Designing a minibinder against the recombinase XerD

A methionine on a target helix, with a valine and two lysines nearby, marks this site on the site-specific recombinase XerD from Bacillales. Beside it lie strands bearing leucines, a valine and an isoleucine. The reported structures, gains, losses and neutral effects are all computed, not measured.

Target sequence, possibly a single domain: MRVQEVILNENKKRYLLLDAVGVPVVPVMKYLKYLDQTGKSNNTLKTYCYALKQYFTYLEERKIDYKEVGVKDLADFVGWLRNPFESGKVTPLQQIEAKRTEKSVNLIITVVTSLYDYFFRIQETKTICR

Starting binder, 66 residues: DPELDEALRRLIRSIKRLRGINPDIADDLIDLVREARDGYRRGELSRDDAQRTRRLIKRILRRLAQ

Co-folded model of the target and the binder:
Amino acid sequence: MRVQEVILNENKKRYLLLDAVGVPVVPVMKYLKYLDQTGKSNNTLKTYCYALKQYFTYLEERKIDYKEVGVKDLADFVGWLRNPFESGKVTPLQQIEAKRTEKSVNLIITVVTSLYDYFFRIQETKTICR
Amino acid sequence: DPELDEALRRLIRSIKRLRGINPDIADDLIDLVREARDGYRRGELSRDDAQRTRRLIKRILRRLAQ
């Protein structure tokens, strides 16, 4: 997974999360487009994209579909963010990321929660308008 | 100037042809290219940056076709 900056004008950028083959991760692309439309800054979009990179990298490594994530899966992700040495299978990259501050961990959790709240809200709106 | 603007317009058309395969990605890519084209036309995006954005989106489109 890599964060890709997209330059749109002198003061406006967008961010995409690209998978290993260079294709945008759809839920991230839609959520960051929504955040842009609500007036979030370039730095906010960038920060949120990097937070979602951690989450979708975690899901990809464990072969978890983001649509099939339950409460236990989210709890496991949070536990991993705070203590990735729990299993003997942590890679050096995951070790570096696991040395995050509590503030950084709380930001990642907030971003992931907001992603699912966005998708839930969108689904509710479509149902009501029908 | 006119050549790059036309290249951006053609890229939008190419993405539209792929909407049947993945409309979620296609619509968002179209919006990115349109926004970059609008910035270029208004002089708010340099030629080099507009070309960089065009090449990036074109590369993504090629990956989607694979």

The binder meets the site with helix 2, helix 3 and the loop between them. Mutations are always in the binder, and target residues are labelled as such. Each variant is compared with the reference, the best design so far.

1. Q: Is the interaction likely to be reinforced by A36Y+E44S+R59H? A: No, it is predicted to be undermined. Y36 rests against target L8, and S44 keeps the backbone hydrogen bond to target E10. However, H59 loses a faint touch on target Q4, and binder E35 loses its salt bridge to target K12, which may contribute.

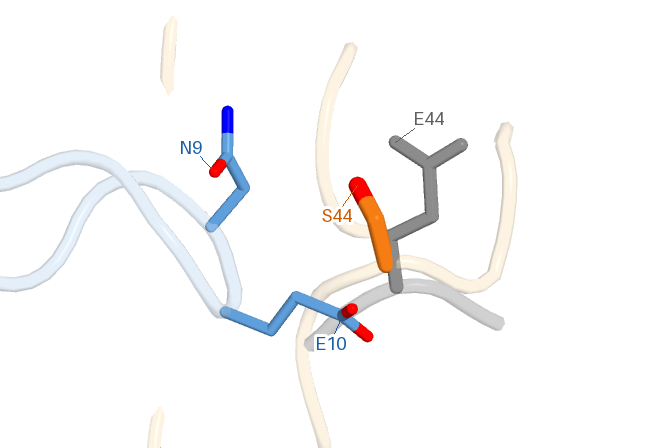
E44S beside target N9 and E10, with the old side chain gray, the new one orange and target residues blue. These views use one predicted model apiece and draw its polar contacts as dashes; some don't hold up in repeat predictions, and the text doesn't count them.

2. Q: What is the net effect of I25A+E35V+L56F? A: A large predicted loss in binding. In helix 2, A25 only grazes target V26 and M29, which isoleucine covered, and V35 gives up salt bridges to target K12 and R14. In helix 3, F56 extends to target L16 and L18, apparently without compensating.

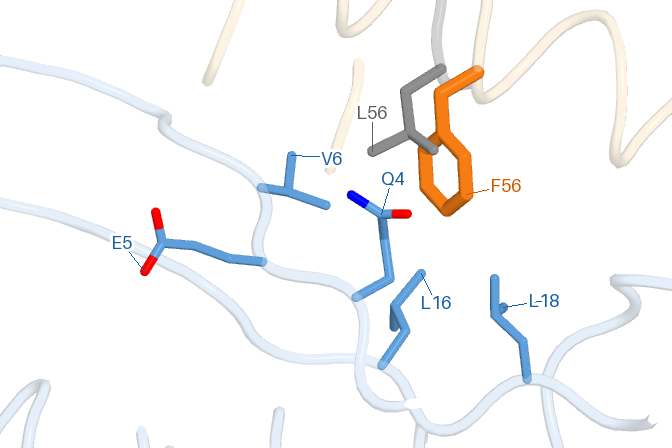
L56F with target Q4, V6, L16 and L18.

3. Q: Should I prioritize I25Y+E35L+L56F? A: No, predicted binding falls sharply. Y25 adds contact with target P24 and F56 again reaches further, but L35 cannot pair with the target's positive charges. Binder T53 also loses its hydrogen bond to the backbone of target I7. Extra nonpolar contact seems a poor exchange for these polar links.

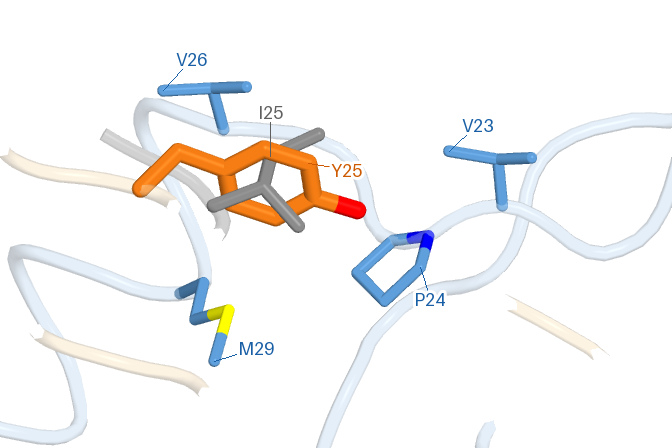
I25Y with target P24, V26 and M29.

4. Q: Does I25L+L45E+T53G tend to improve or spoil binding? A: It is predicted to spoil it badly. L25 trades target M29 for target P24. In the loop, E45 lets go of target I7, and G53 has no hydroxyl to bond with that residue's backbone. Glycine may also destabilize helix 3.

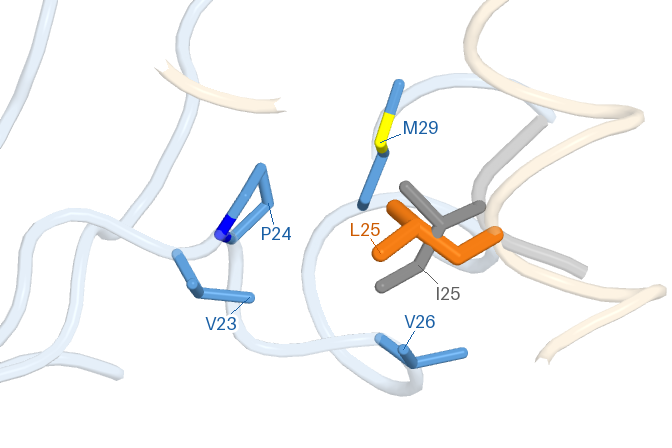
I25L with target P24, V26 and M29.

5. Q: Is E44Q+L45Y+R52M likely to strengthen the interaction? A: No, it is expected to weaken greatly. Q44 retains the backbone bond to target E10, while Y45 keeps leucine's contacts and adds a hydrogen bond to the backbone of target I7. M52 drops only a slight touch on target I7. The contacts do not explain this loss.

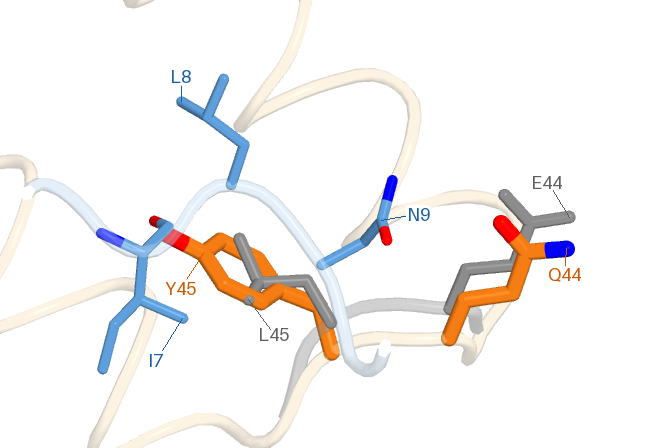
L45Y and E44Q with target I7, L8 and N9.

6. Q: What is the net effect of I25W+L45V+R63F? A: A large predicted loss, with no reliable placement of the binder. Tryptophan may be too bulky for the spot against target V26 and M29, and valine too short to span target I7 to N9. The replaced R63 only brushed the target loop.

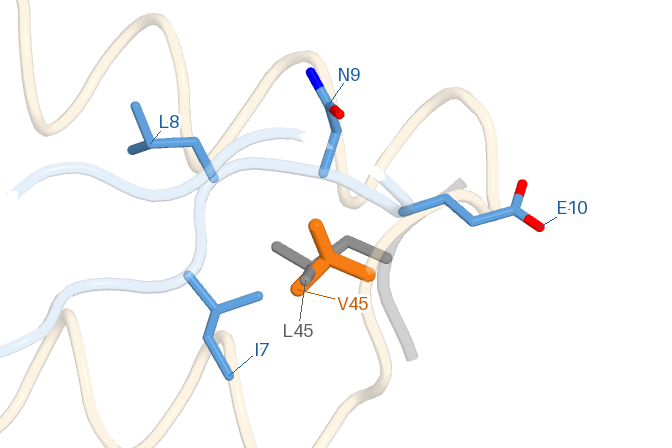
L45V with target I7, L8, N9 and E10.

7. Q: Should I prioritize E35V+D49N+L56F? A: No, predicted binding falls. V35 again forfeits the salt bridges, F56 spreads onto target L16 and L18, and N49 keeps aspartate's contact with target I7. The loss is smaller than in variant 2, which has I25A in place of D49N, suggesting that I25 is worth keeping.

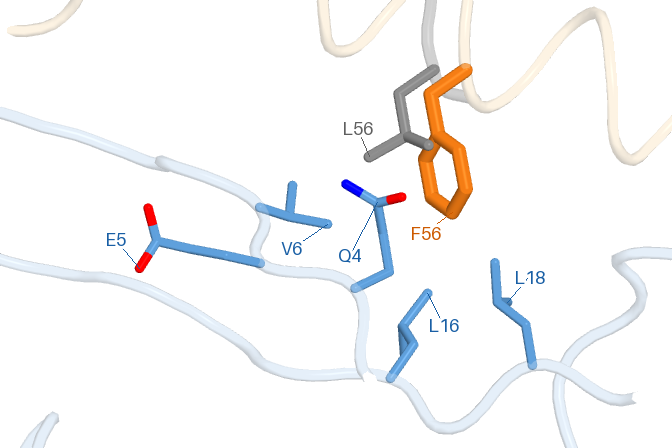
L56F with target Q4, V6, L16 and L18.

8. Q: Does E35Y+G39I+E44Y help or hurt? A: It is predicted to hurt badly, and no dependable complex emerges. Y35 removes the charge facing target K12 and R14, while I39 puts a branched side chain where glycine sat close to target L8. Crowding is plausible, and Y44 adds further bulk.

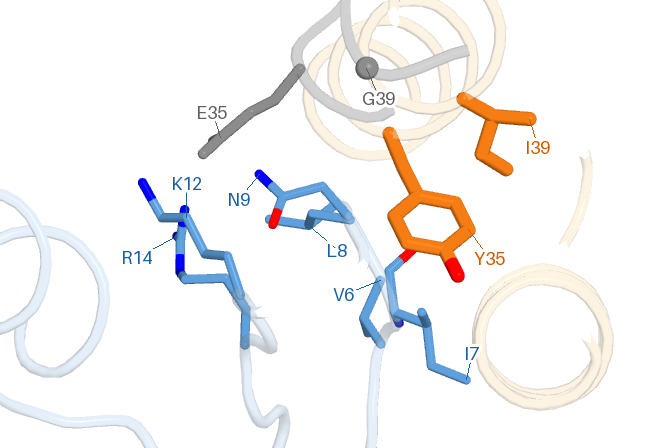
E35Y and G39I, laid onto the earlier design's pose, near target L8, K12 and R14.

9. Q: Is the interaction likely to be reinforced by E35Y+L45V+L64N? A: No, it is likely to be severely undermined. Y35 touches target L8 but forms no salt bridges. The shorter V45 keeps target N9 and loses target I7 and L8, probably loosening the loop's hold. N64 still meets target V23.

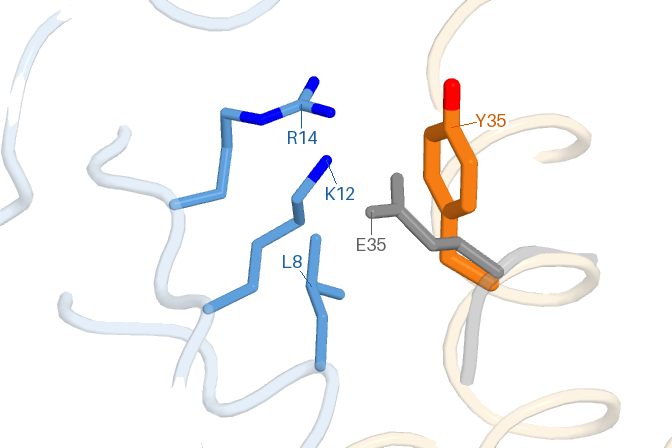
E35Y with target L8, K12 and R14.

10. Q: What is the net effect of D28Y+L45H+R63K? A: A predicted gain in binding. Y28 gives up a salt bridge to target K33 and instead lies against target L16, M29 and K33, a surface whose hydrocarbon suits a ring. H45 loses target I7 but hydrogen-bonds to the backbone of target L8, and K63 settles against target V21 and G22. Any of these may help, and all carry forward in the new reference.

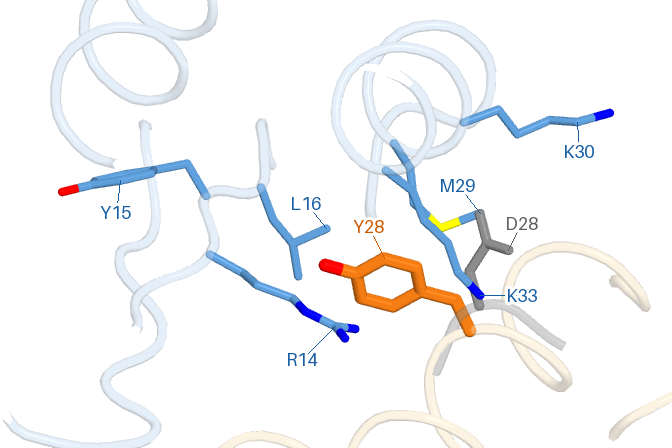
D28Y with target L16, M29 and K33.

11. Q: Should I prioritize D24A+D49L+L56M? A: There is no particular reason to, as predicted binding is about unchanged. A24 loses the salt bridge that aspartate makes with target K30 in this reference. L49 gains contact with target I7, and M56 meets target Q4 and V6 as leucine does. The effects may cancel, and the reference stays.

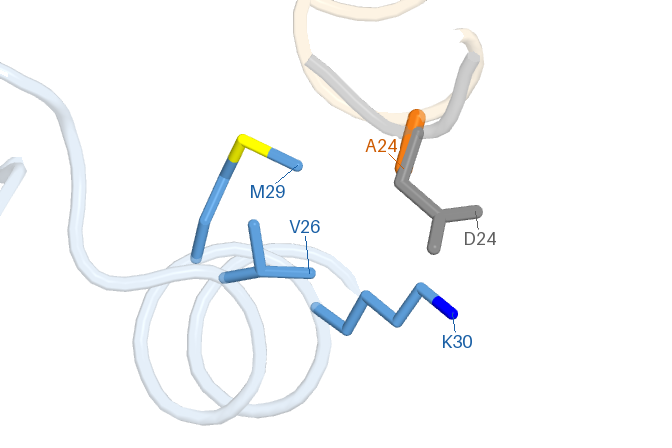
D24A with target V26, M29 and K30.

12. Q: Does E44N+R59Q+L64I tend to improve or spoil binding? A: It seems to do neither in the prediction, so the reference stays. N44 meets target N9 and restores the backbone bond to target E10. Q59 sheds both a hydrogen bond to target Q4 and a likely repulsion from target R2. Position 64 still only skims target V23.

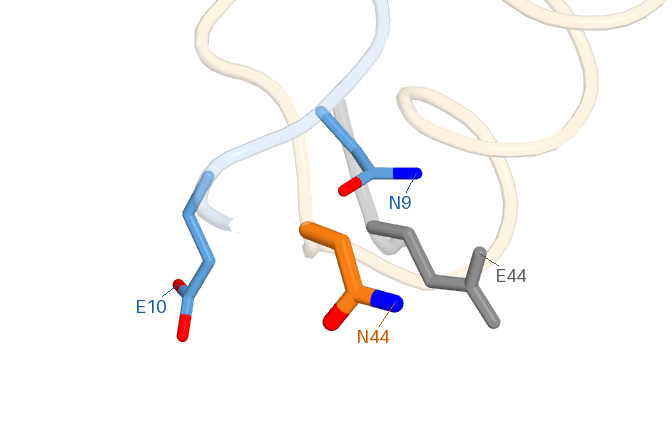
E44N with target N9 and E10.

13. Q: Is Y28R+E35H+E44Y likely to strengthen the interaction? A: No, a large loss is predicted, and the binder's position is uncertain. R28 replaces the ring with a positive charge near target K33, while H35 removes the acid paired with target R14. Both plausibly suit this basic patch poorly, though Y44 could also contribute.

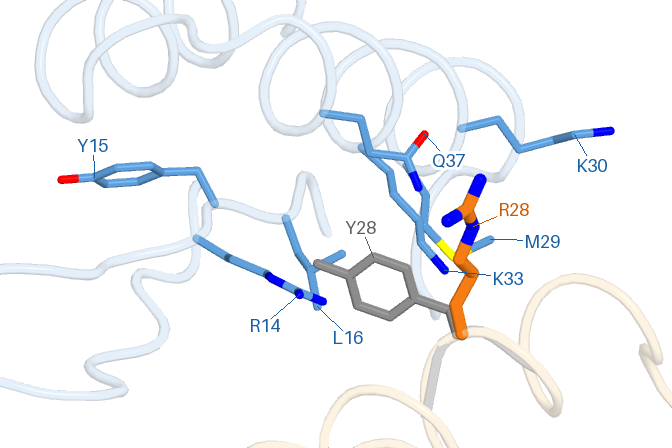
Y28R, laid onto the earlier design's pose, near target R14, L16, M29 and K33.

14. Q: What is the net effect of E35Q+T53E+L56Y? A: A large predicted loss, without a trustworthy binding arrangement. Q35 keeps glutamate's shape but lacks its charge for target R14. E53 brings a charge near the nonpolar target V6 and I7, and Y56 may crowd target Q4 and V6.

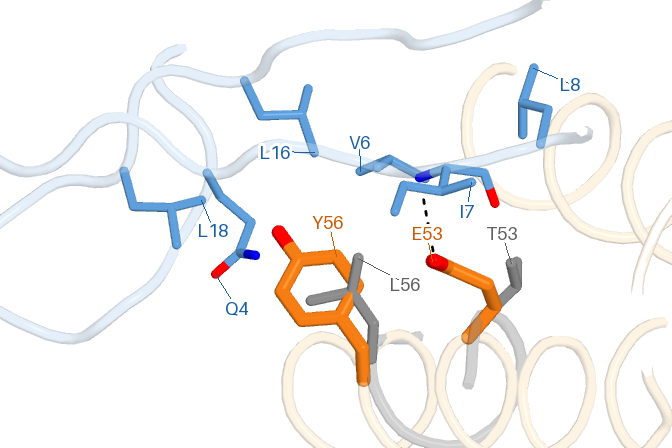
L56Y and T53E with target Q4, V6 and I7.

15. Q: Should I prioritize E35S+E44L+L64R? A: No, predicted binding drops steeply. S35 loses the salt bridge to target R14 and scarcely reaches target L8. L44 makes the backbone bond to target E10, and R64 leans on target V23. Shortening and neutralizing position 35 is the likeliest cause.

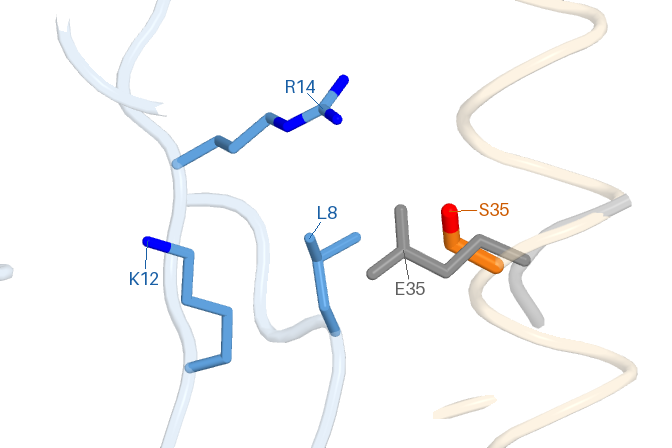
E35S with target L8, K12 and R14.

16. Q: Does I25V+L32I+R59K help or hurt? A: It is predicted to hurt considerably. V25 no longer reaches target V26, I32 trades target V6 and R14 for target L8, and K59 loses the hydrogen bond to target Q4. These conservative mutations suggest that exact side-chain shape matters along helix 2.

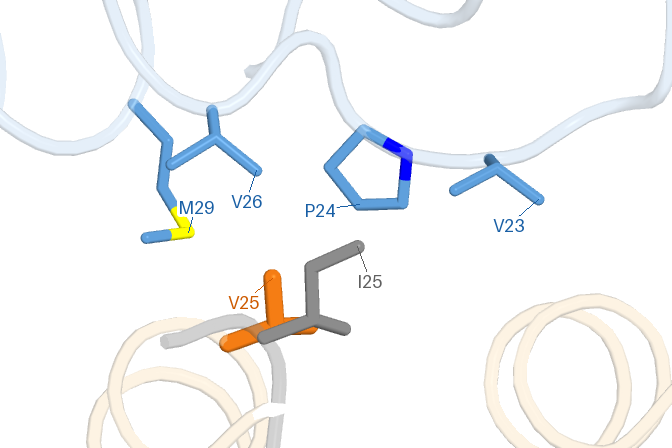
I25V with target P24, V26 and M29.

17. Q: Is the interaction likely to be reinforced by D31Y+T53V+L64H? A: No, it is likely to be greatly undermined. Y31 exchanges the salt bridge to target K33 for a hydrogen bond to target D36, and binder E35 loses its pairing with target R14. New contacts from V53 to target V6 and from H64 to target V23 apparently cannot compensate.

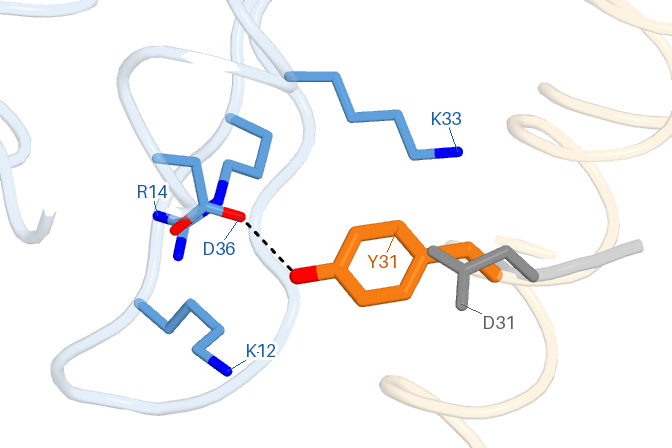
D31Y with target R14, K33 and D36.

18. Q: What is the net effect of D31E+L56T+I57L? A: A predicted gain in binding. E31 preserves the salt bridge to target K33 with a longer side chain. The smaller T56 keeps target Q4 and releases target V6, which L57 now contacts, while binder I60 gains target L18. Helix 3 may fit better this way, though no mutation is tested alone. This becomes the reference.

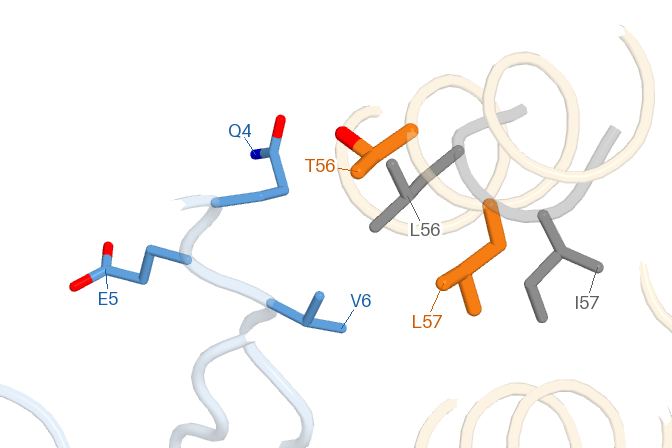
L56T and I57L with target Q4, E5 and V6.

19. Q: Should I prioritize I25Y+Y28F+D49Y? A: No, predicted binding falls sharply, and no convincing complex forms. Y25 enlarges the residue facing target P24, V26 and M29, F28 removes the hydroxyl from the neighboring ring, and Y49 adds bulk near target I7. Position 25 is a suspect, given its earlier variants.

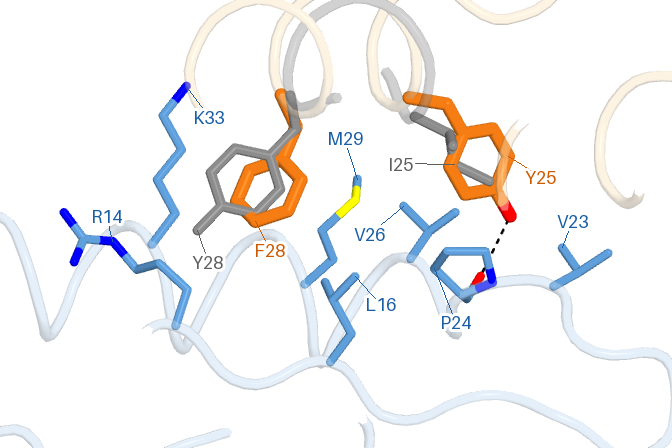
I25Y and Y28F with target L16, P24, V26 and M29.

The best design is variant 18, which carries D28Y+D31E+L45H+L56T+I57L+R63K. It is predicted to bind far better than the start, with a confidently modelled interface.

Final sequence: DPELDEALRRLIRSIKRLRGINPDIADYLIELVREARDGYRRGEHSRDDAQRTRRTLKRILRKLAQ

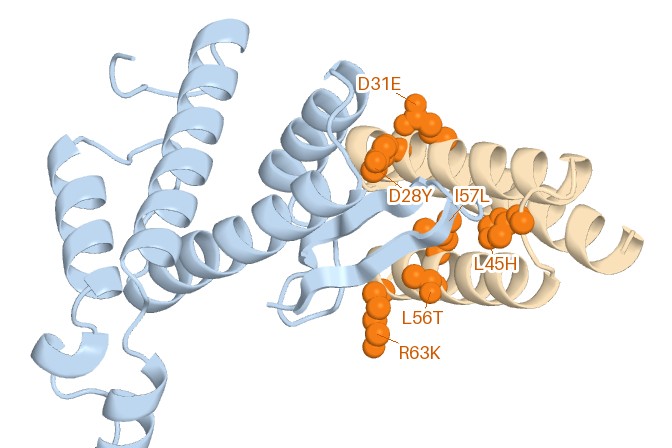
The final complex, with the target pale blue, the binder pale orange and side chains that differ from the start as orange spheres.

What does this target want? Because mutations come in groups, each preference is an inference. On binder helix 2, the predictions favor I25 against target P24, V26 and M29, Y28 across target L16, M29 and K33, and L32 against target L8 and R14. They favor acids around this core, particularly at 31 for target K33 and at 35. Every variant replacing E35 loses ground, although the final model shows it against target L8 without its earlier salt bridges.

Along the target strand, the predictions favor H45 and T53, which hydrogen-bond to the backbone of target L8 and I7. Position 44 bonds through its own backbone, and asparagine appears tolerated there. Helix 3 does best with a small T56 at target Q4, L57 on target V6, I60 on target L18 and P24, and K63 by target G22.

The predictions argue against resizing I25, removing the acid at 31 or 35, replacing T53, placing a positive charge at 28 or putting an aromatic ring at 56. Added contact alone is no guide to better predicted binding.